Side-chain replacements in a minibinder against a Natranaerovirga spore protein

The target is a small acid-soluble spore protein (thioredoxin-like protein) from Natranaerovirga, or possibly one domain of it. Its site is a helical surface on which valines, leucines and an isoleucine lie among numerous glutamates and other polar residues.

Target sequence: MSRKEKVQKENTRRVEQLEHLVEAHTRTERHLEQYSNIAAEDQKQHAKELQRKRENQIHNLEHILVTGQHNNEFDE

The starting design is an 82-residue minibinder: DERDKLRRIIPALADLAEYLLRRASSPEDREELERLRSALRAIAIIDNAIEALKQIVEVRRALRGVIRRIRRRRRRRERRRR

Modelled complex:
Amino acid sequence: MSRKEKVQKENTRRVEQLEHLVEAHTRTERHLEQYSNIAAEDQKQHAKELQRKRENQIHNLEHILVTGQHNNEFDE
Amino acid sequence: DERDKLRRIIPALADLAEYLLRRASSPEDREELERLRSALRAIAIIDNAIEALKQIVEVRRALRGVIRRIRRRRRRRERRRR
Repeated sequence: MSRKEKVQKENTRRVEQLEHLVEAHTRTERHLEQYSNIAAEDQKQHAKELQRKRENQIHNLEHILVTGQHNNEFDE
Repeated sequence: DERDKLRRIIPALADLAEYLLRRASSPEDREELERLRSALRAIAIIDNAIEALKQIVEVRRALRGVIRRIRRRRRRRERRRR
């Protein structure tokens, strides 16, 4: 497999991961808005923590894909 | 292929924007949400994957801003009840 093919394959995986993260993040955001006045405070805090972690992961993937900074030449 | 996968993100963001639009009471938030819905429709026809992603990043940032404002208003209302 060529170096270009490895980079392209890695980017395809990153886009798939981004799609899944954005869908999960979006669904949870909608849930938080829908049940914000009913849900227990500890449940809301747990969900907000999860959303922060997802936001960080999403931001990293967006940055890599937009800037082209994927210097990892290893394909595990 | 990357463009096709990026296009799958658009329905998720559009659903969120529509949900928020139905619940937003602020005219400014409603105006922003309508702008973001229009932007998502425009992104759907962008052929260049990187350009589409850049626009998706901006829409996501704006949606998070709207959500933060909605949450801030909700917290203020709860404090005023005391």

Helix 1 of the binder runs along the target from Thr12 to Gln34. Helix 3 meets the target between Glu55 and Val66 and also reaches its Glu29 and Glu33. Each mutant is made from the parent sequence, meaning the best design so far, and compared with it. All structures and outcomes are computed predictions, and none has been confirmed by experiment.

With Leu6Met/Ala12Asn, predicted binding comes out weaker than for the parent sequence. In helix 1 of the parent, Leu6 rests against target Val15, and Ala12 grazes target Glu23 and Thr26. The mutant cannot be placed reliably on the target, so its contacts are unknown. Asparagine may be too large for the space around the alanine, but the pair does not isolate that effect. Neither replacement is kept.

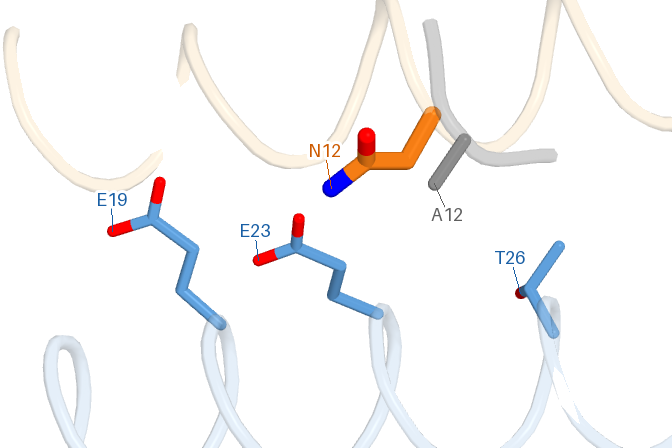
Ala12Asn near target Glu19, Glu23 and Thr26, with the old side chain in gray, the new one in orange and target residues in blue. These views use one predicted model apiece and draw its polar contacts as dashes; the text follows the consensus of the predictions, so the two can differ.

Carrying Arg64Gln, the binder is essentially unchanged in predicted binding. Arg64, in helix 3, forms a salt bridge with target Glu55, and glutamine substitutes a hydrogen bond to the same residue. A neutral polar partner thus appears sufficient for this carboxylate. The parent sequence stays as it is.

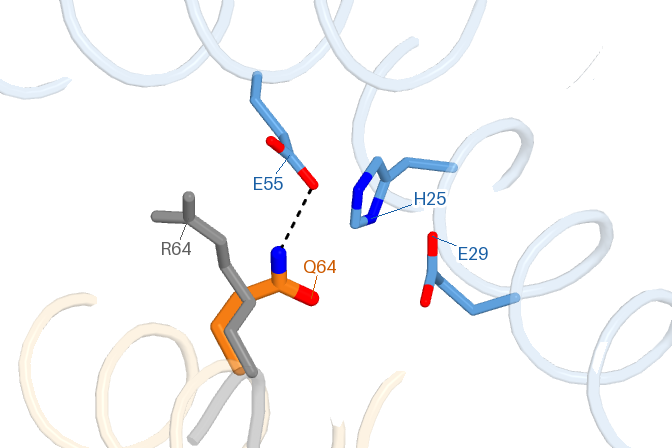
Arg64Gln with target His25, Glu29 and Glu55.

Against the parent sequence, the Glu2Met mutant wins on predicted affinity. At the start of helix 1, glutamate touches only Val15 of the target, whereas methionine also reaches its Asn11 and Thr12. Elsewhere, binder Ile50 gains contact with target Gln69. A flexible, nonpolar chain probably covers the valine and its neighbors better than a carboxylate can. Met2 is carried forward.

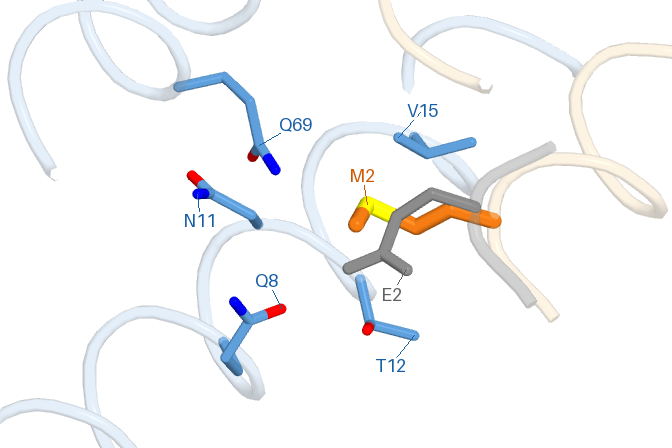
Glu2Met with target Gln8, Asn11, Thr12, Val15 and Gln69.

Grafting Leu16Arg onto the parent sequence greatly loosens its modelled grip on the target. Leu16, in helix 1, lies against target Thr26 and Arg30, and no dependable arrangement of the complex emerges once it is replaced. Arginine plausibly both removes a compact nonpolar contact and brings positive charge close to target Arg30. Leucine is retained.

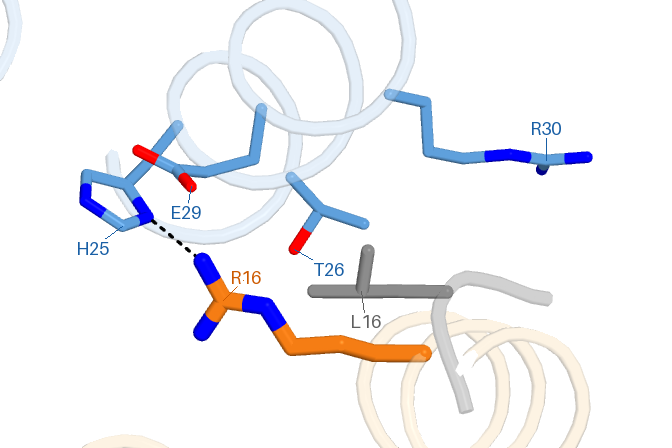
Leu16Arg with target His25, Thr26, Glu29 and Arg30.

With Ile9Leu/Glu78Asp, computed binding comes out weaker than for the parent sequence. Binder Ile9 contacts target Glu19 and Val22, and leucine adds target Leu18, while shortening Glu78 in helix 3 removes a marginal contact with target Asn37. Further along helix 1, Ala12 loses target Thr26, and Asp15 and Leu16 lose target Arg30. The altered branching may shift the helix, although neither replacement is examined alone. Both are discarded.

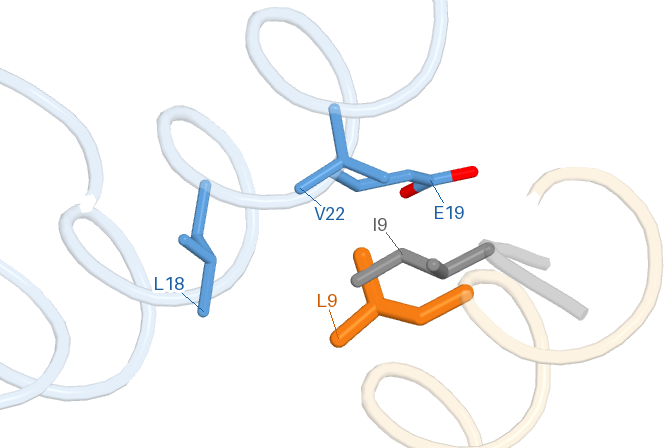
Ile9Leu with target Leu18, Glu19 and Val22.

Carrying Lys5Met/Leu53Ile/Arg60Lys, the binder is severely impaired in predicted binding. In the parent, Lys5 pairs with target Glu16, Leu53 sits against target Leu65 and Val66, and Arg60 lies across target Val22 and Ile58 while pairing with target Glu62. The mutant has no trustworthy bound structure. With three interface positions altered across two helices, the loss cannot be assigned to any one, and the parent stands.

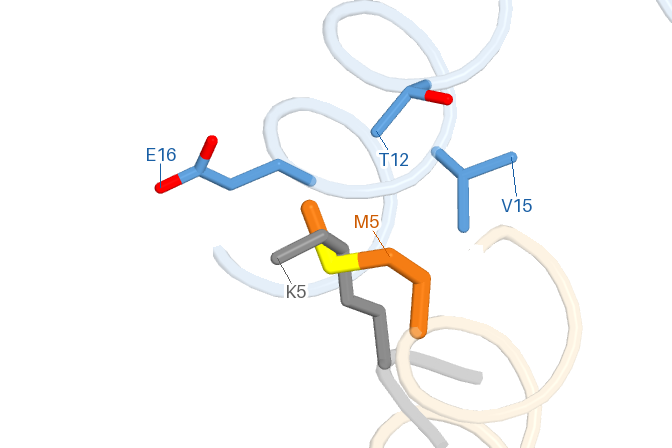
Lys5Met with target Thr12, Val15 and Glu16.

Against the parent sequence, the Arg64Lys/Arg74Thr mutant loses on predicted affinity. In helix 3, Lys64 preserves the salt bridge to target Glu55, but Thr74 gives up the one to target Glu33. The link between binder Asp15 and target Arg30 also disappears, among other shifts. Since position 64 tolerates glutamine, the short, neutral threonine is the likelier cause, though this remains an inference. The pair is set aside.

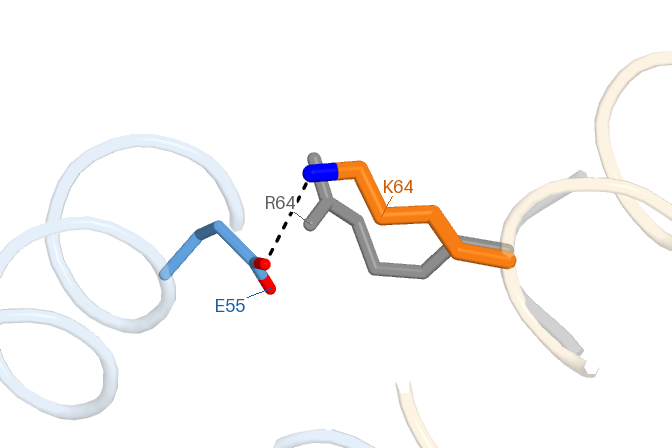
Arg64Lys with target Glu55.

Introducing Arg8Gln/Val57Arg/Ile67Arg into the parent sequence sharply weakens its modelled hold on the target. Beforehand, binder Arg8 contacts target Glu19, binder Val57 contacts target Glu62, and binder Ile67 only brushes target Glu29 and Glu33. The mutant's placement is too uncertain to show new contacts, and it is not retained. Putting arginines near glutamates is evidently no guarantee of a gain, perhaps because their bulk must also be accommodated.

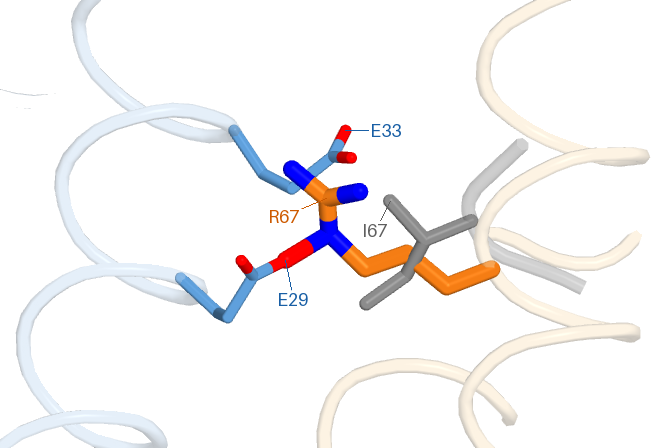
Ile67Arg with target Glu29 and Glu33.

With Leu6Met alone, predicted binding comes out weaker than for the parent sequence. Methionine keeps the leucine's contact with target Val15, and nearby residues of helix 1 even gain contacts. However, binder Leu16 parts from target Arg30, and binder Arg60 from target Val22. These mixed changes do not clearly explain the result, although the branched leucine may seat the helix better. Leu6 stays.

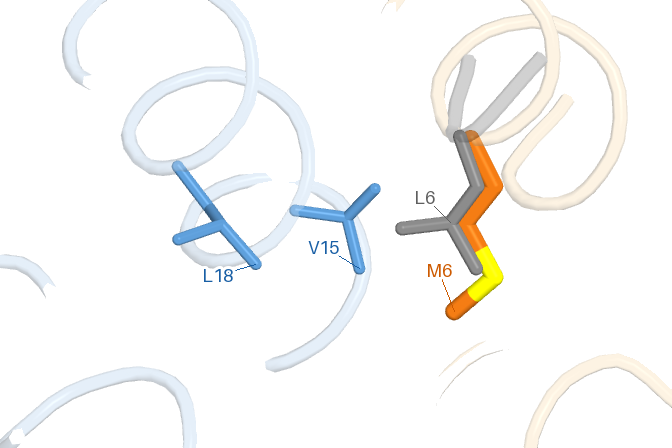
Leu6Met with target Val15 and Leu18.

Carrying Asp15Tyr/Val57Lys, the binder is expected to bind far more weakly than the parent sequence. Tyrosine removes the charge through which binder Asp15 pairs with target Arg30, and lysine puts a long, charged chain where binder Val57 meets target Glu62. Either could be harmful, but no reliable complex is available to distinguish them. Both are dropped.

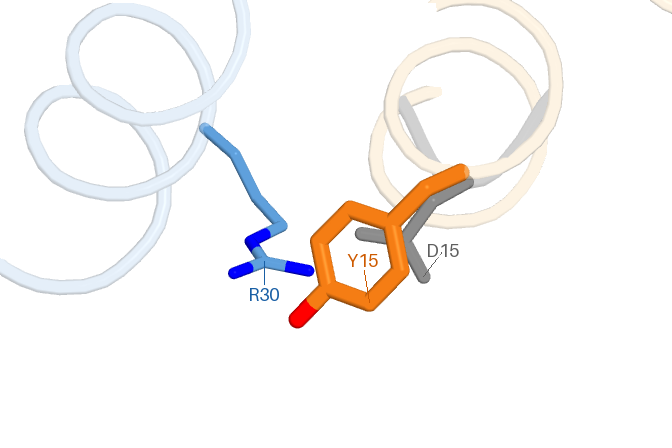
Asp15Tyr, superimposed on the parent's pose, with target Arg30.

Against the parent sequence, the Leu53Tyr mutant loses on computed affinity. In helix 3, leucine contacts target Leu65 and Val66. Tyrosine keeps the valine, exchanges target Leu65 for Leu18, and hydrogen bonds to target Glu62. Meanwhile, the salt bridges from binder Asp15 to target Arg30 and from binder Arg64 to target Glu55 are lost. The larger ring seems to make local contacts at the expense of the wider fit, and Leu53 remains.

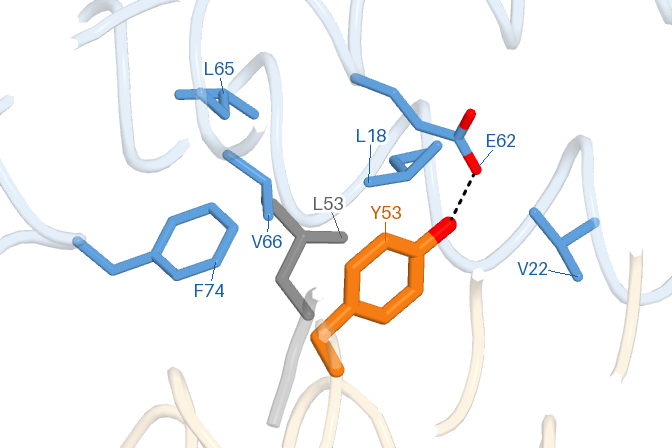
Leu53Tyr with target Leu18, Val22, Glu62, Leu65, Val66 and Phe74.

Grafting Leu20Phe/Arg60Tyr/Arg71Lys onto the parent sequence greatly loosens its predicted grip. In the parent, Leu20 scarcely reaches target Glu33, Arg60 pairs with target Glu62, and Arg71 bridges target Glu29 and Glu33. The mutant finds no well-defined position on the target and is discarded. Tyrosine cannot reproduce the salt bridge at binder position 60, which may contribute, but the accompanying replacements prevent a firm attribution.

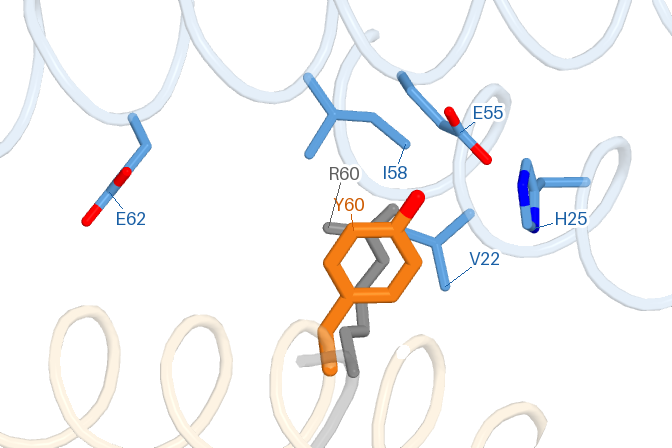
Arg60Tyr with target Val22, His25, Glu55, Ile58 and Glu62.

With Lys5Ser/Tyr19Leu, predicted binding comes out far stronger than for the parent sequence. Binder Ser5 gives up the lysine's salt bridge to target Glu16, but stays against target Val15 and Glu16 and adds a hydrogen bond to target Glu19. Binder Leu19 touches target Arg30, Glu33 and Gln34, as tyrosine does. Between these positions, binder Arg8, Ile9 and Leu13 gain interactions with target Glu19, Leu18 and Val22, respectively, while some contacts with target Thr26 and Arg30 lapse. The smaller side chains may let helix 1 settle more favorably. The credit belongs to the pair, and both enter the parent sequence.

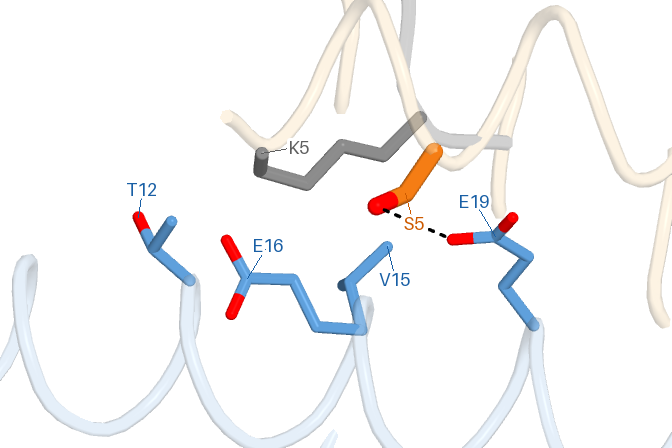
Lys5Ser with target Thr12, Val15, Glu16 and Glu19.

Carrying Asp15Glu/Arg64His/Ile67Glu, the binder is improved in predicted binding over this new parent. Binder Asp15 now hardly reaches target Arg30, whereas the longer glutamate restores the salt bridge and also touches target Thr26. Binder His64 holds target Glu55 through a hydrogen bond in place of a salt bridge. Binder Glu67 turns a marginal contact with target Glu29 into a seemingly unfavorable meeting of like charges, though binder Arg23 now pairs with that glutamate. The extra reach at position 15 is a plausible but unisolated source of the gain. All three are carried forward.

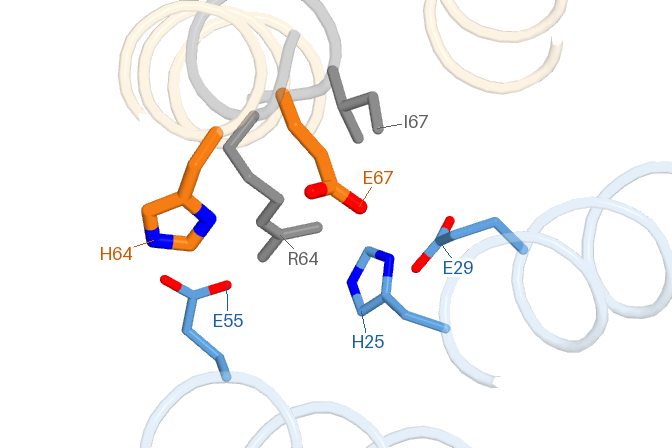
Arg64His and Ile67Glu with target His25, Glu29 and Glu55.

Against the parent sequence, the Ala42Val/Val59Thr/Arg79Ala mutant loses heavily on predicted affinity. Ala42 in helix 2 and Val59 and Arg79 in helix 3 make no persistent contact with the target, and the mutant's binding mode is unresolved, so contacts do not explain the loss. An effect on the binder's own fold is possible. None is kept.

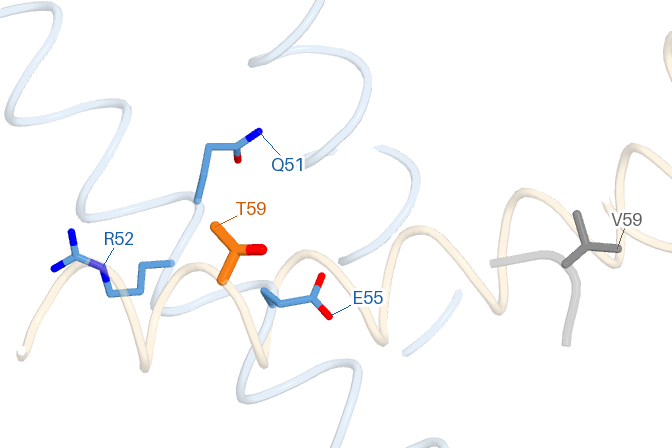
Val59Thr, superimposed on the parent's pose, with target Gln51, Arg52 and Glu55.

Grafting Ile70Val onto the parent sequence leaves its modelled grip about the same. Neither side chain at this helix 3 position engages the target consistently, which probably makes the missing methyl group unimportant. Binder Arg23 switches its salt bridge from target Glu29 to Glu33, and binder Glu67 gains a hydrogen bond to target His25, without net benefit. Ile70 is retained.

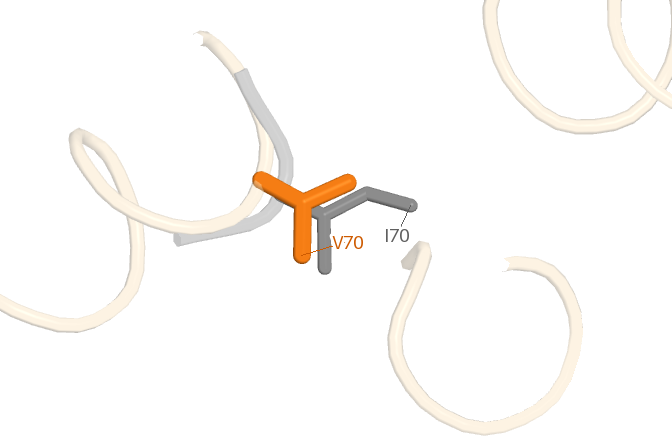
Ile70Val, with no target residue near enough to be drawn.

With Leu13Phe/Val57Glu, predicted binding comes out far weaker than for the parent sequence. Phenylalanine preserves the contact of binder Leu13 with target Val22. Binder Val57 lies against target Glu62 and Val66, whereas glutamate loses the valine and sets its charge beside that of Glu62. Binder Arg60 also loses a salt bridge to target Glu55. Repulsion is a likely explanation, although crowding by the aromatic ring cannot be excluded. The parent sequence is kept.

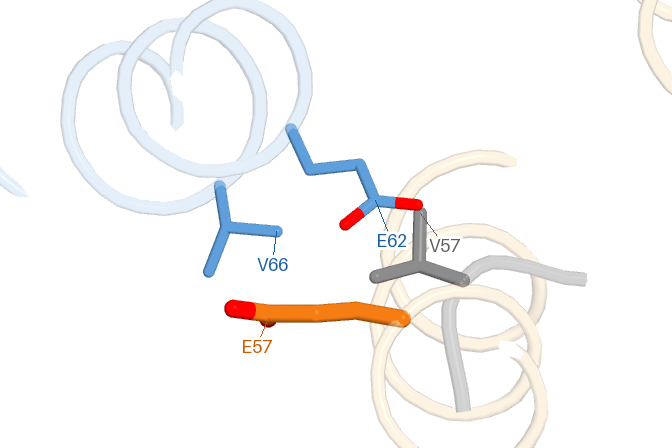
Val57Glu with target Glu62 and Val66.

The best design overall carries Glu2Met/Lys5Ser/Asp15Glu/Tyr19Leu/Arg64His/Ile67Glu. It is predicted to bind far better than the starting design, and its interface is modelled with confidence.

Final sequence: DMRDSLRRIIPALAELAELLLRRASSPEDREELERLRSALRAIAIIDNAIEALKQIVEVRRALHGVERRIRRRRRRRERRRR

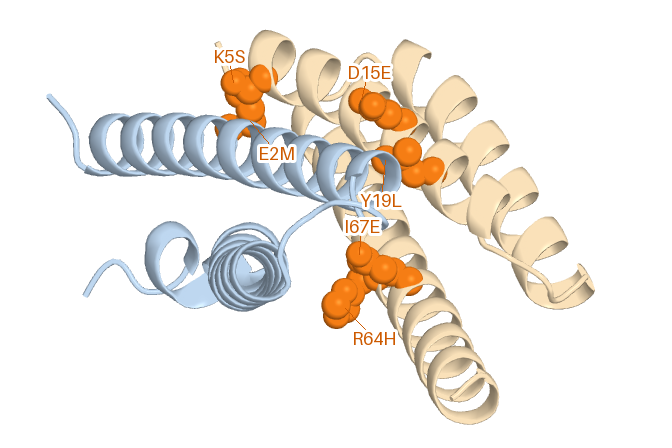
The whole final complex, with the target in pale blue, the binder in pale orange and side chains that differ from the start as orange spheres.

For this target, the predictions favor a binder with an aliphatic face bordered by polar partners. On helix 1, Met2 and Leu6 cover target Val15, Ile9 and Leu13 meet target Leu18 and Val22, and Leu16 and Leu19 lie along the target from His25 to Glu33. Beside these, the favored binder has a small hydrogen-bonding residue at position 5 and arginine at position 8 for target Glu19, glutamate at position 15 for target Arg30, and arginine at position 23 for target Glu29. The choices at positions 5, 15 and 19 are supported only in combination with other replacements. On helix 3, Leu53 and Val57 provide compact nonpolar contacts with target Leu65 and Val66, Arg60 and Arg61 pair with target Glu62, and position 64 offers target Glu55 a hydrogen-bond donor that need not be charged.

The predictions disfavor arginine at binder position 16, tyrosine at 53 and methionine at 6. Less directly, they argue against charge at position 57 and against replacing Arg60, since every mutant containing either change fares much worse. They also counsel caution with replacements that look conservative, lie away from the interface or add a local contact, because such changes can still accompany a poorer fit across the site as a whole.